# Mutating a minibinder against a FabA/FabZ dehydratase

A protein surface that mixes nonpolar side chains, charges and exposed backbone poses a chemical problem: a binder must cover the greasy parts while compensating polar groups for the water they lose. Here that surface belonged to the beta-hydroxyacyl-(acyl-carrier-protein) dehydratase FabA/FabZ from Desulfuromonadales, and its partner was a 92-residue minibinder.

Target sequence: MSRIKAEIQQCMSGPERDGATIGARFRFPAGFIGFQGHFPGNSVLAGACQIQCALTAMEKGLGKAVALREIVLAKFVAPVLPEQEITCLVSDCADTPGEWLCRARITRGDERVAELRLRVCLVDEAEGRRDP

Starting binder: GTALSDFVNSEEYLLKPNDPPIETMSDSEVRYRIQNVELNIFVLELVYAKLQKILAAAPESEKEEVRDELERVREMLEVLRKKRAEYRARLQ

Predicted complex (target, then binder):
């Protein structure tokens, strides 16, 4: 498992699984590599890292590796700054053989941060993930 | 816009990193930064592929907007691929 994915897992609290719903919280320190910005002190969490948060929540809630196949929708409506806790709620996963279309909602408190629709598949743990 | 317009708009800041000079990094830090660049490339390639499908299905009146989004993603990918090459060359 790559170092960046391991760091994302280390910054996660949870997950909690309730039927088809998986919830997890994330908080990243200012030095996290996933923060990018134009000037020092003006860094925001990259969308790719937010997507990886959703994938990590899925993997830990399911106990199986997943591979991202398609980004059907990705809306980012508020920035995520260092040390801000965000909640990722994964739901609406259809239970179809081999492939799932999931909704992931990211919030900071009551504020909307991101909404994602992701097509994923389960990967045998012996094969690992196909992401870098 | 498309279901991916907000993503394309929000990710353009990836083109202006505030990373330290590559000459000051350890090999371990360079490898770590390659992983971050590769994660972003992987995600943007999926965005590009999805936008191509959206373009193929879009009515003519919407195609120019989708082409503009494709070009912006292509530019992001070009910058990231160059950065990846620079990091990889440093490790040789």
């Amino acid at each position: 498992m790559s170092r960046i994915k391991a760091e994302i897992q280390q910054c996660m609290s949870g997950p909690e699984r309730d039927g088809a719903t998986i919830g997890a919280r994330f908080r990243f320190p200012a030095g996290f590599i996933g923060f990018q910005g134009h000037f020092p002190g003006n860094s925001v969490l990259a969308g790719a890292c937010q997507i990886q948060c959703a994938l990590t929540a899925m993997e830990k809630g399911l106990g199986k590796a997943v591979a991202l196949r398609e980004i059907v929708l990705a809306k980012f409506v508020a920035p995520v700054l260092p040390e801000q806790e965000i909640t990722c709620l994964v739901s609406d996963c259809a239970d179809t053989p081999g492939e799932w279309l999931c909704r992931a909602r990211i919030t900071r408190g009551d504020e909307r941060v991101a909404e994602l629709r992701l097509r994923v598949c389960l990967v045998d743990e012996a094969e690992g993930r196909r992401d870098p | 816009g498309t279901a991916l317009s907000d993503f394309v708009n929000s990710e353009e800041y990836l083109l202006k990193p505030n990373d330290p000079p590559i000459e000051t990094m350890s090999d371990s830090e360079v490898r770590y930064r390659i992983q971050n660049v590769e994660l972003n490339i992987f995600v943007l390639e999926l965005v590009y592929a999805k936008l191509q499908k959206i373009l193929a299905a879009a009515p003519e009146s919407e195609k120019e907007e989708v082409r503009d989004e494709l070009e912006r993603v292509r530019e992001m990918l070009e910058v990231l691929r160059k950065k990846r090459a620079e990091y990889r060359a440093r490790l040789q």

All structures and binding outcomes were predicted by computer, not measured. Each variant was made by mutating the best design so far and was compared with it.

## E11D/K53E

Binder loop residue Glu11 hydrogen-bonded to the backbone of target Gly47, while Lys53, in the binder's second helix, grazed target Glu70. The variant scored far below the starting design. It could not be placed reliably, so the cause was unclear, although aspartate may have been too short to reach that backbone.

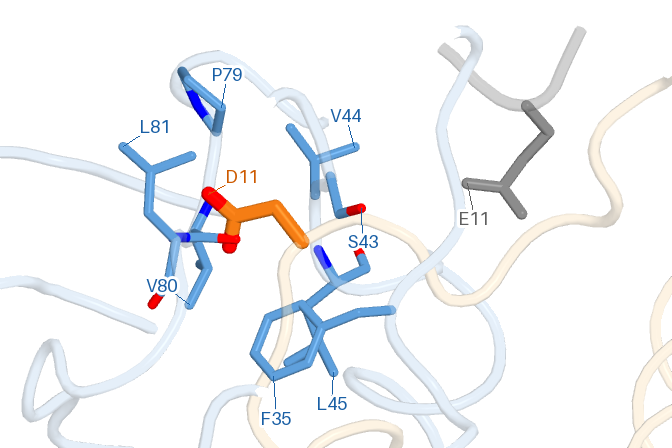
E11D laid onto the earlier pose, with the old side chain gray, the new one orange and target residues, including Phe35, Val44 and Pro79, blue. Here and below, any dashes link polar atoms that lie close in one sampled model; the text follows the consensus of the predictions, so the two can differ.

## Y13M/E38Y

The binder's loop residue Tyr13 rested on target Gln36, and its second-helix Glu38 on target Pro132. Mutating both was predicted to diminish binding greatly. Neither replacement held a steady contact, the pose shifted, and binder Tyr32 lost its hydrogen bond to target Glu7. Either original residue may have helped orient the binder.

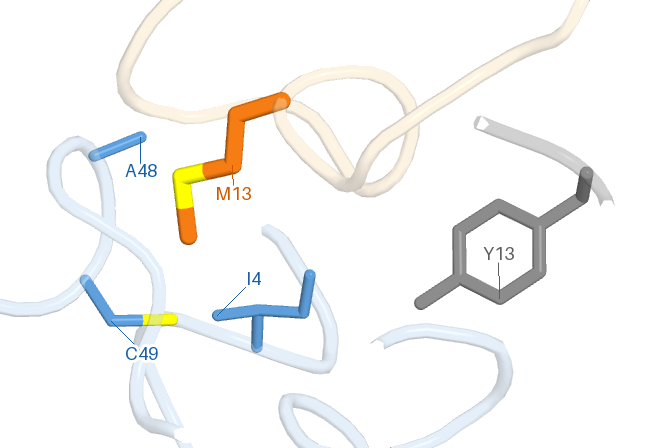
Y13M, with the old binder laid onto the new pose, and target Ile4, Ala48 and Cys49.

## D19L/V43Y

Asp19 in the binder's loop brushed target Gln36, and Val43 in its second helix lay against target Ala48. This pair came out far behind in the prediction. No dependable pose emerged; crowding by the much larger tyrosine was one possible cause.

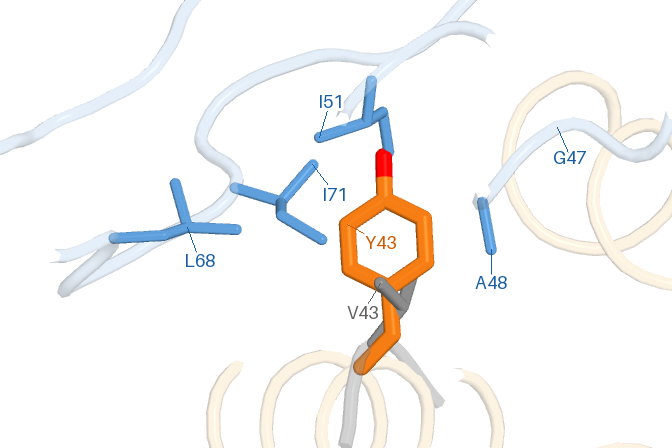
V43Y laid onto the earlier pose, with target Ala48, Ile51, Leu68 and Ile71.

## L4M/N36Q

Leu4 in the binder's first helix touched target Leu73, while Asn36 in its second helix met target Ile4 and Ile33. The variant was predicted to bind much worse. Although both mutations were conservative, the modelled complex was too uncertain to explain why.

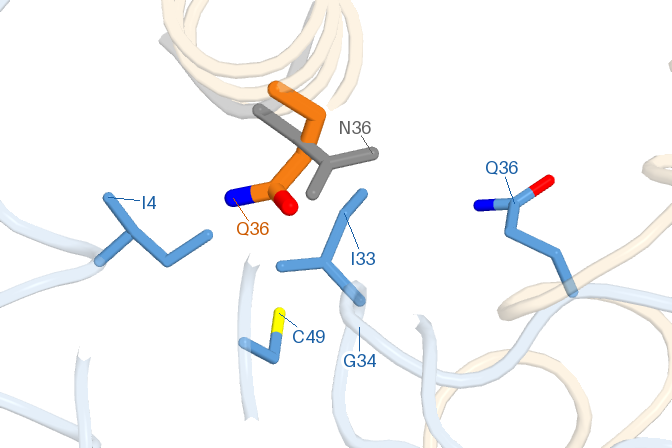
N36Q laid onto the earlier pose, with target Ile4, Ile33 and Cys49.

## K16H/L39T

The binder's loop residue Lys16 leaned on target His38, and its second-helix Leu39 covered target Ala48. Together the mutations scored far below the starting design. No trustworthy placement was found. Short, polar threonine may have covered the nonpolar patch poorly, but its effect could not be separated from histidine's.

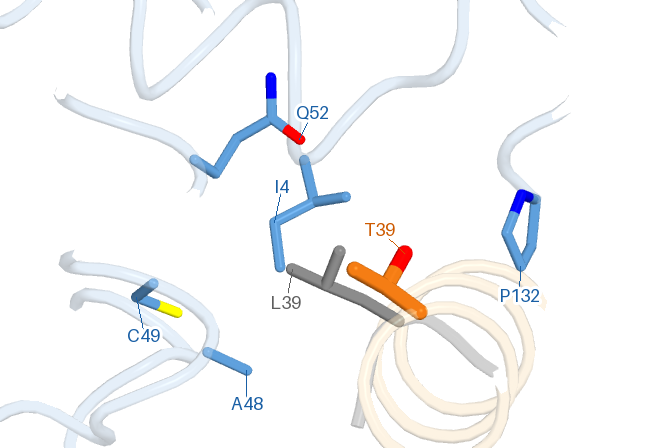
L39T laid onto the earlier pose, with target Ala48, Cys49 and Gln52.

## E11M/F42V

Binder Glu11 bonded to the backbone of target Gly47, and the binder's second-helix Phe42 contacted target Leu68 and Pro132. Replacing them was predicted to diminish binding. Met11 only skimmed target Gly47 and Ala48, and Val42 had no steady partner, suggesting a cost from the missing hydrogen bond, the missing ring or both.

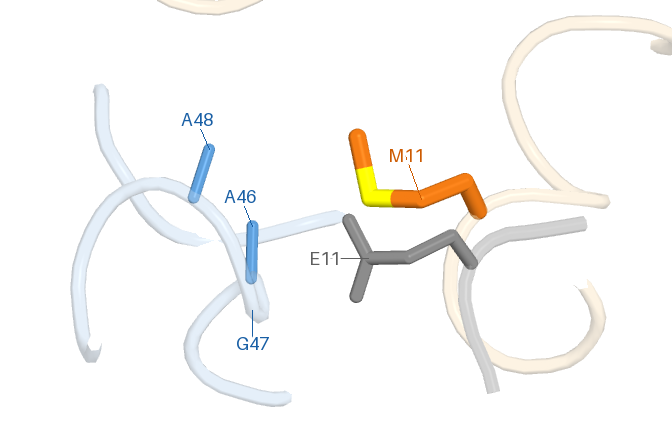
E11M with target Ala46, Gly47 and Ala48.

## A3W/Y32E

The binder's first-helix Ala3 touched target Leu73 and shared a backbone hydrogen bond with target Ala74. Its second-helix Tyr32 lay against target Arg3, Ile4, Glu7 and Ile33, hydrogen-bonding to Glu7. In the prediction, this variant came out far behind.

Trp3 spread across target residues 71 to 75, while binder Leu4, Asp6 and Phe7 each lost an interaction there. Glu32 still touched target Ile33 but brought negative charge close to Glu7. Both crowding and repulsion were plausible causes.

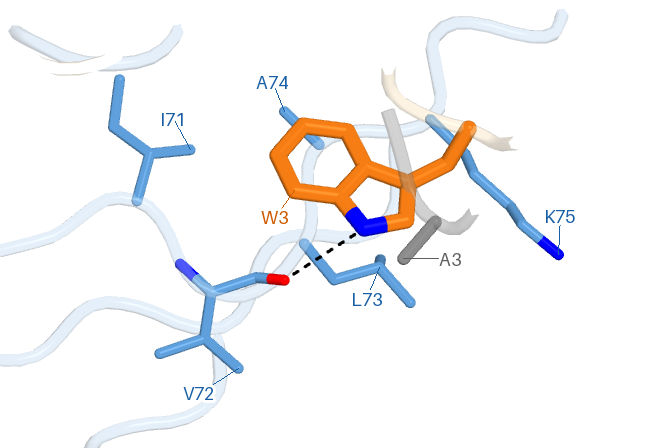
A3W with target Ile71 through Lys75.

## V8I

Val8, in the binder's loop, had no lasting target contact. Isoleucine here scored below the starting design. It found no partner either, but binder Ser10 gained a backbone hydrogen bond to target Gln36 and binder Phe7 lost its own to target Ala74, suggesting an indirect effect on the chain's path.

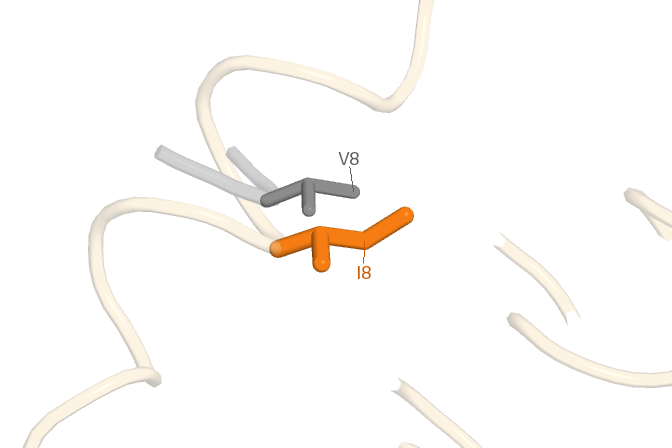
V8I, with no target residue close enough to draw.

## Y13L

Binder Tyr13, which rested on target Gln36, was mutated alone. The variant was predicted to bind far worse. It had no reliable pose, which suggested that the starting loop depended on tyrosine's ring or hydroxyl.

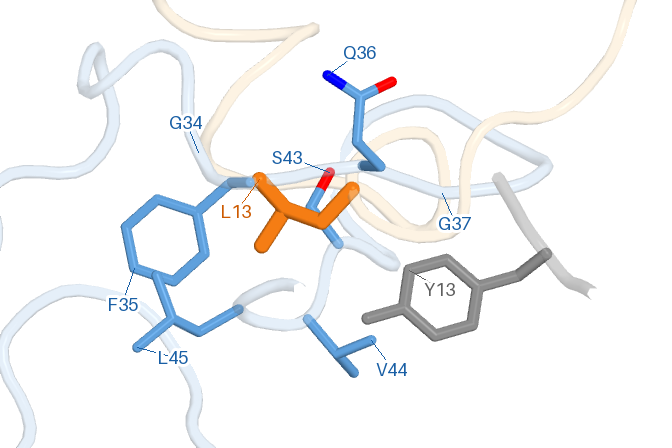
Y13L laid onto the earlier pose, with target Phe35, Gln36 and Val44.

## V8I/E12Q

Neither Val8 nor Glu12 in the binder's loop engaged the target steadily. The double mutant scored above the starting design, and both mutations were carried forward. The new residues also lacked steady partners, so contacts did not explain the gain. Since V8I alone had fallen behind, E12Q appeared to make the difference, at least alongside Ile8, perhaps by removing a charge.

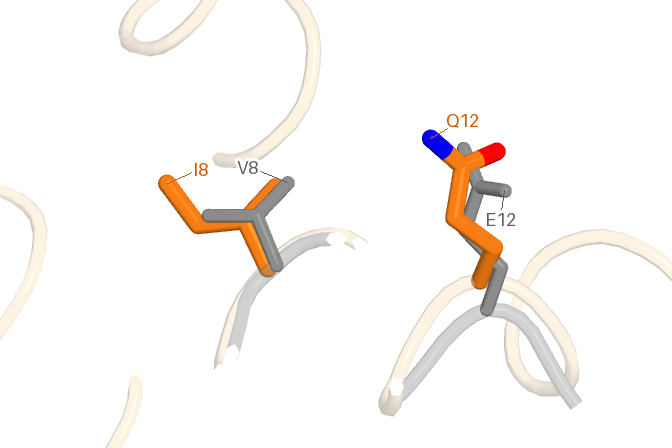
V8I/E12Q, with no target residue close enough to draw.

## N36F

Asn36, in the binder's second helix, sat against target Ile4 and Ile33. Phenylalanine was predicted to boost binding and joined V8I/E12Q in the best design so far. It kept both partners and reached target Gly34, Gln36, Ala46 and Cys49, although binder Tyr32 stopped packing against target Glu7. The ring probably filled a largely nonpolar recess better than an amide could, consistent with the earlier variant containing N36Q.

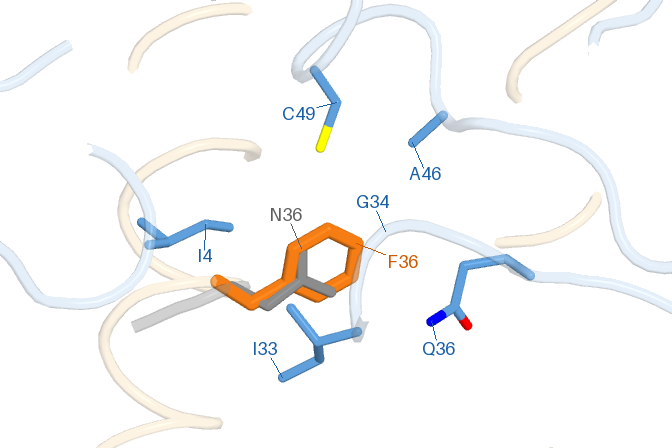
N36F with target Ile4, Ile33, Gly34, Gln36, Ala46 and Cys49.

## L39V/F42Y

Binder Leu39 touched target Ala48, binder Phe42 touched target Leu68, and both reached target Pro132. The variant scored far below the best design so far. Val39 met target Gln52 instead, Tyr42 hydrogen-bonded to the backbone of target Leu68, and binder Leu46 lost target Ile71. The new bond apparently could not repay the lost nonpolar packing.

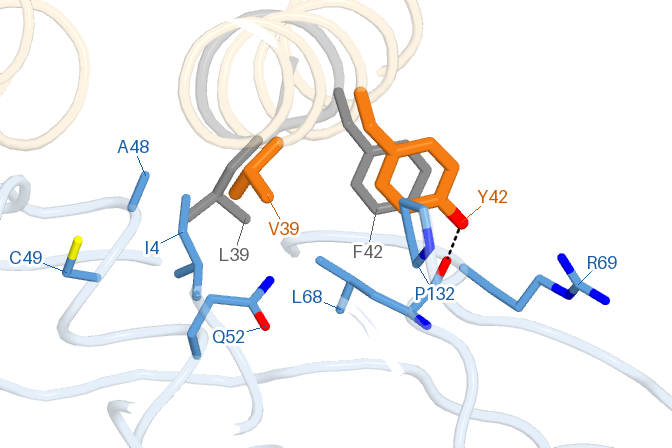
L39V/F42Y with target Ala48, Gln52, Leu68 and Pro132.

## V47Y

Val47, on the binder's second helix, made only glancing contact with target Ile71. With tyrosine there, the design was predicted to bind worse. The ring made no closer contact, while binder Ala3 and Leu4 left target Leu73. The added bulk may have disturbed the first helix without offering anything in exchange.

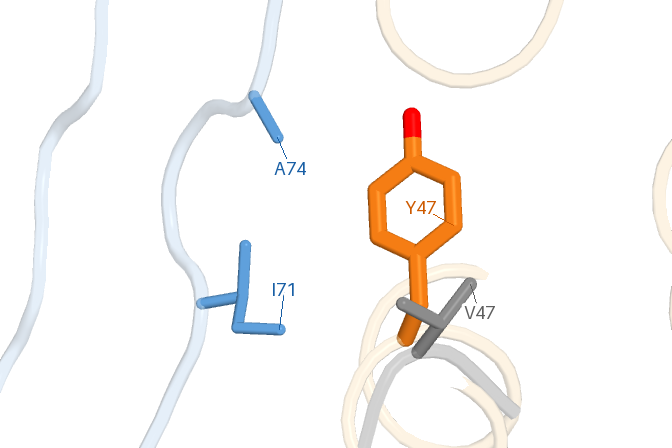
V47Y with target Ile71 and Ala74.

## N18I/Q35D

The binder's loop residue Asn18 hydrogen-bonded to the backbone of target Gly37. Its second-helix Gln35 touched target Ser2 and Arg3 and bonded to the latter's backbone. The variant came out about level in the prediction and was not kept.

Ile18 rested on target Gly37, and Asp35 retained the bond to target Arg3. In a shifted pose, binder Ser5 and Phe7 gained contacts with the target strand spanning Ile71 to Lys75 as binder Ala3 and Leu4 lost theirs, so gains and losses may have cancelled.

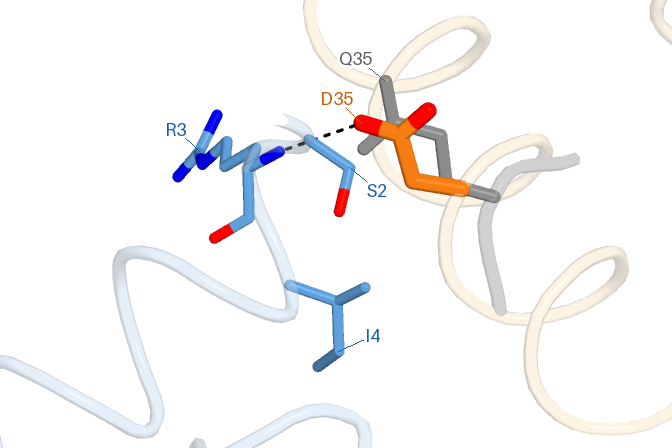
Q35D with target Ser2, Arg3 and Ile4.

## L4T/V47F

Binder Leu4 lay against target Ile71 and Leu73, whereas binder Val47 scarcely reached Ile71. These mutations were predicted to diminish binding. Phe47 settled onto target Ile71 and Ala74, but Thr4 had no steady partner, binder Ala3 lost its backbone bond to target Ala74, and binder Phe7 left target Ile51. The first helix's losses seemingly outweighed the new packing.

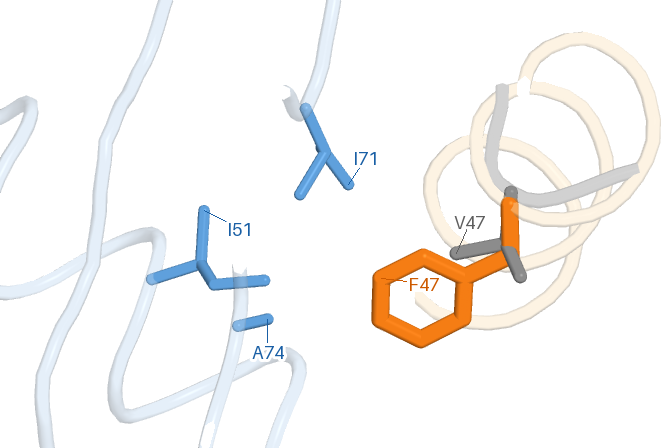
V47F with target Ile51, Ile71 and Ala74.

## Y13L/K50R

Binder Tyr13 now contacted target Gln36 and Ala46, and the binder's second-helix Lys50 formed a salt bridge with target Glu70. Predicted binding was essentially unchanged, and neither mutation was retained. Leu13 only brushed target Val44. Arg50 kept the bridge and added target Val72, while binder Lys53 also paired with Glu70, possibly offsetting the loss of tyrosine's contacts.

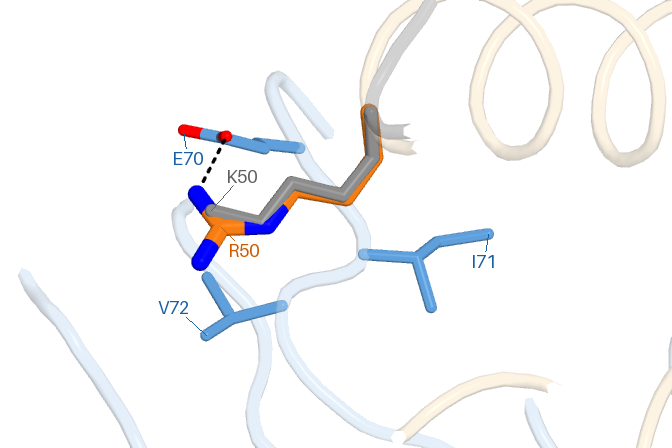
K50R with target Glu70, Ile71 and Val72.

## Y13L/Q35E

Before mutation, binder Tyr13 touched target Gln36 and Ala46, and binder Gln35 engaged target Ser2 and Arg3. The variant came out ahead in the prediction and became the best design so far.

Leu13 lay against target Gly47 and Phe76, while Glu35 hydrogen-bonded to the backbones of target Arg3 and Ile4. A carboxylate generally suits the start of a helix like this one, where backbone NH groups lack partners. The pose also shifted, trading binder Ala3 and Leu4 contacts for new ones at Ser5 and Phe7. N18I/Q35D had made a similar trade without benefit, so glutamate's longer reach, leucine's new seat or both may have mattered.

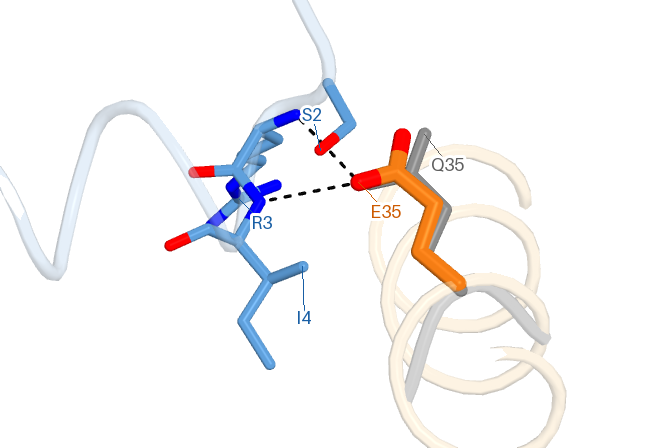
Q35E with target Ser2, Arg3 and Ile4.

## Q12P

Binder Gln12 now touched target Phe76 and hydrogen-bonded to target Gln50, to the Ala78 backbone and, through its own backbone, to Gly47. The proline variant scored below the best design so far. Pro12 merely grazed target Ala46 and Gly47, and binder Asn9 and Leu15 lost contacts too. Lacking both a backbone NH and a side-chain amide, proline probably could not sustain the network.

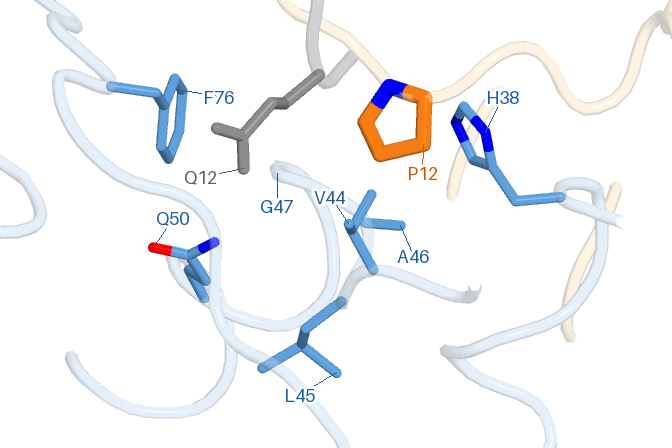
Q12P with target Ala46, Gly47, Gln50 and Phe76.

## R33K/E35R

In the binder's second helix, Arg33 touched target Ile33 and Glu35 bonded to the backbones of target Arg3 and Ile4. The variant was predicted to bind far worse. Lys33 kept its partner, but Arg35 touched only target Ser2, and the pose shifted back toward the earlier first-helix contacts. Positive charge likely suited the helix start and target Arg3 poorly, though E35R was not tested alone.

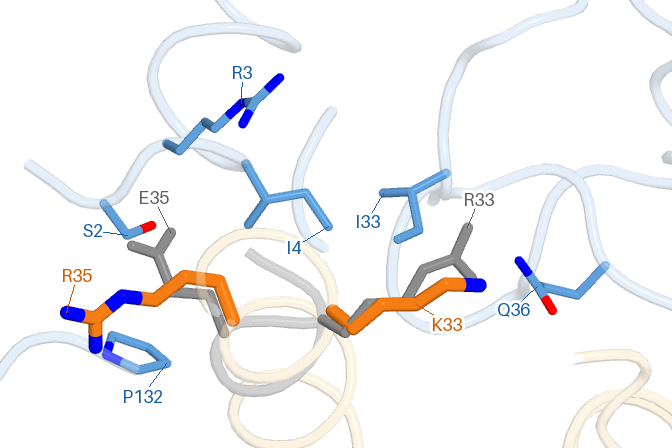
R33K/E35R with target Ser2, Arg3, Ile4 and Ile33.

## V8I/E12Q/Y13L/Q35E/N36F

The best design overall carried these mutations and scored far above the starting design, with a confidently predicted interface.

Final binder: GTALSDFINSEQLLLKPNDPPIETMSDSEVRYRIEFVELNIFVLELVYAKLQKILAAAPESEKEEVRDELERVREMLEVLRKKRAEYRARLQ

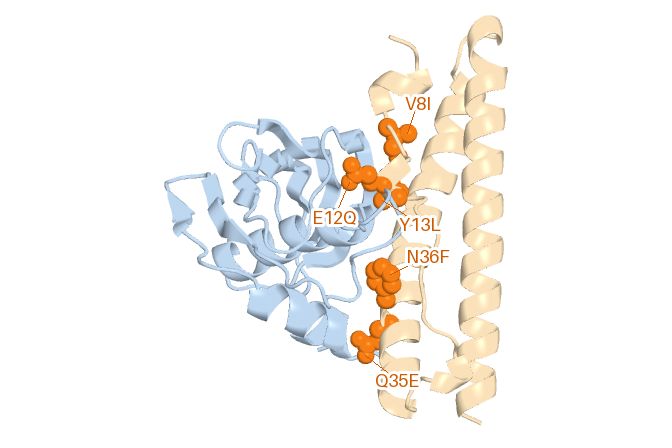
The final complex, with the target pale blue, the binder pale orange and side chains that differ from the start as orange spheres.

The predictions favored a binder helix with a nonpolar face and polar anchors at either end. An aromatic ring at binder position 36 sat among target Ile4, Ile33 and Cys49. Binder Leu39 and Val43 covered target Ala48, while binder Phe42 and Leu46 covered target Leu68. At one end, binder Tyr32 bonded to target Glu7 and binder Glu35 to the backbone of target Arg3 and Ile4. At the other, a positive side chain at binder position 50 paired with target Glu70.

Elsewhere, the favored design laid the backbone of binder Ser5, Phe7 and Asn9 against the target strand around Ala74. Its loop offered a hydrogen-bonding glutamine at position 12 and a leucine at 13, the latter favored only together with Glu35.

The predictions disfavored proline at binder position 12 and aromatic bulk at 47. With less certainty, because the mutations came in pairs, they also argued against negative charge at 32, positive charge at 35, smaller side chains at 39 or 42, and large rings at 3 or 43.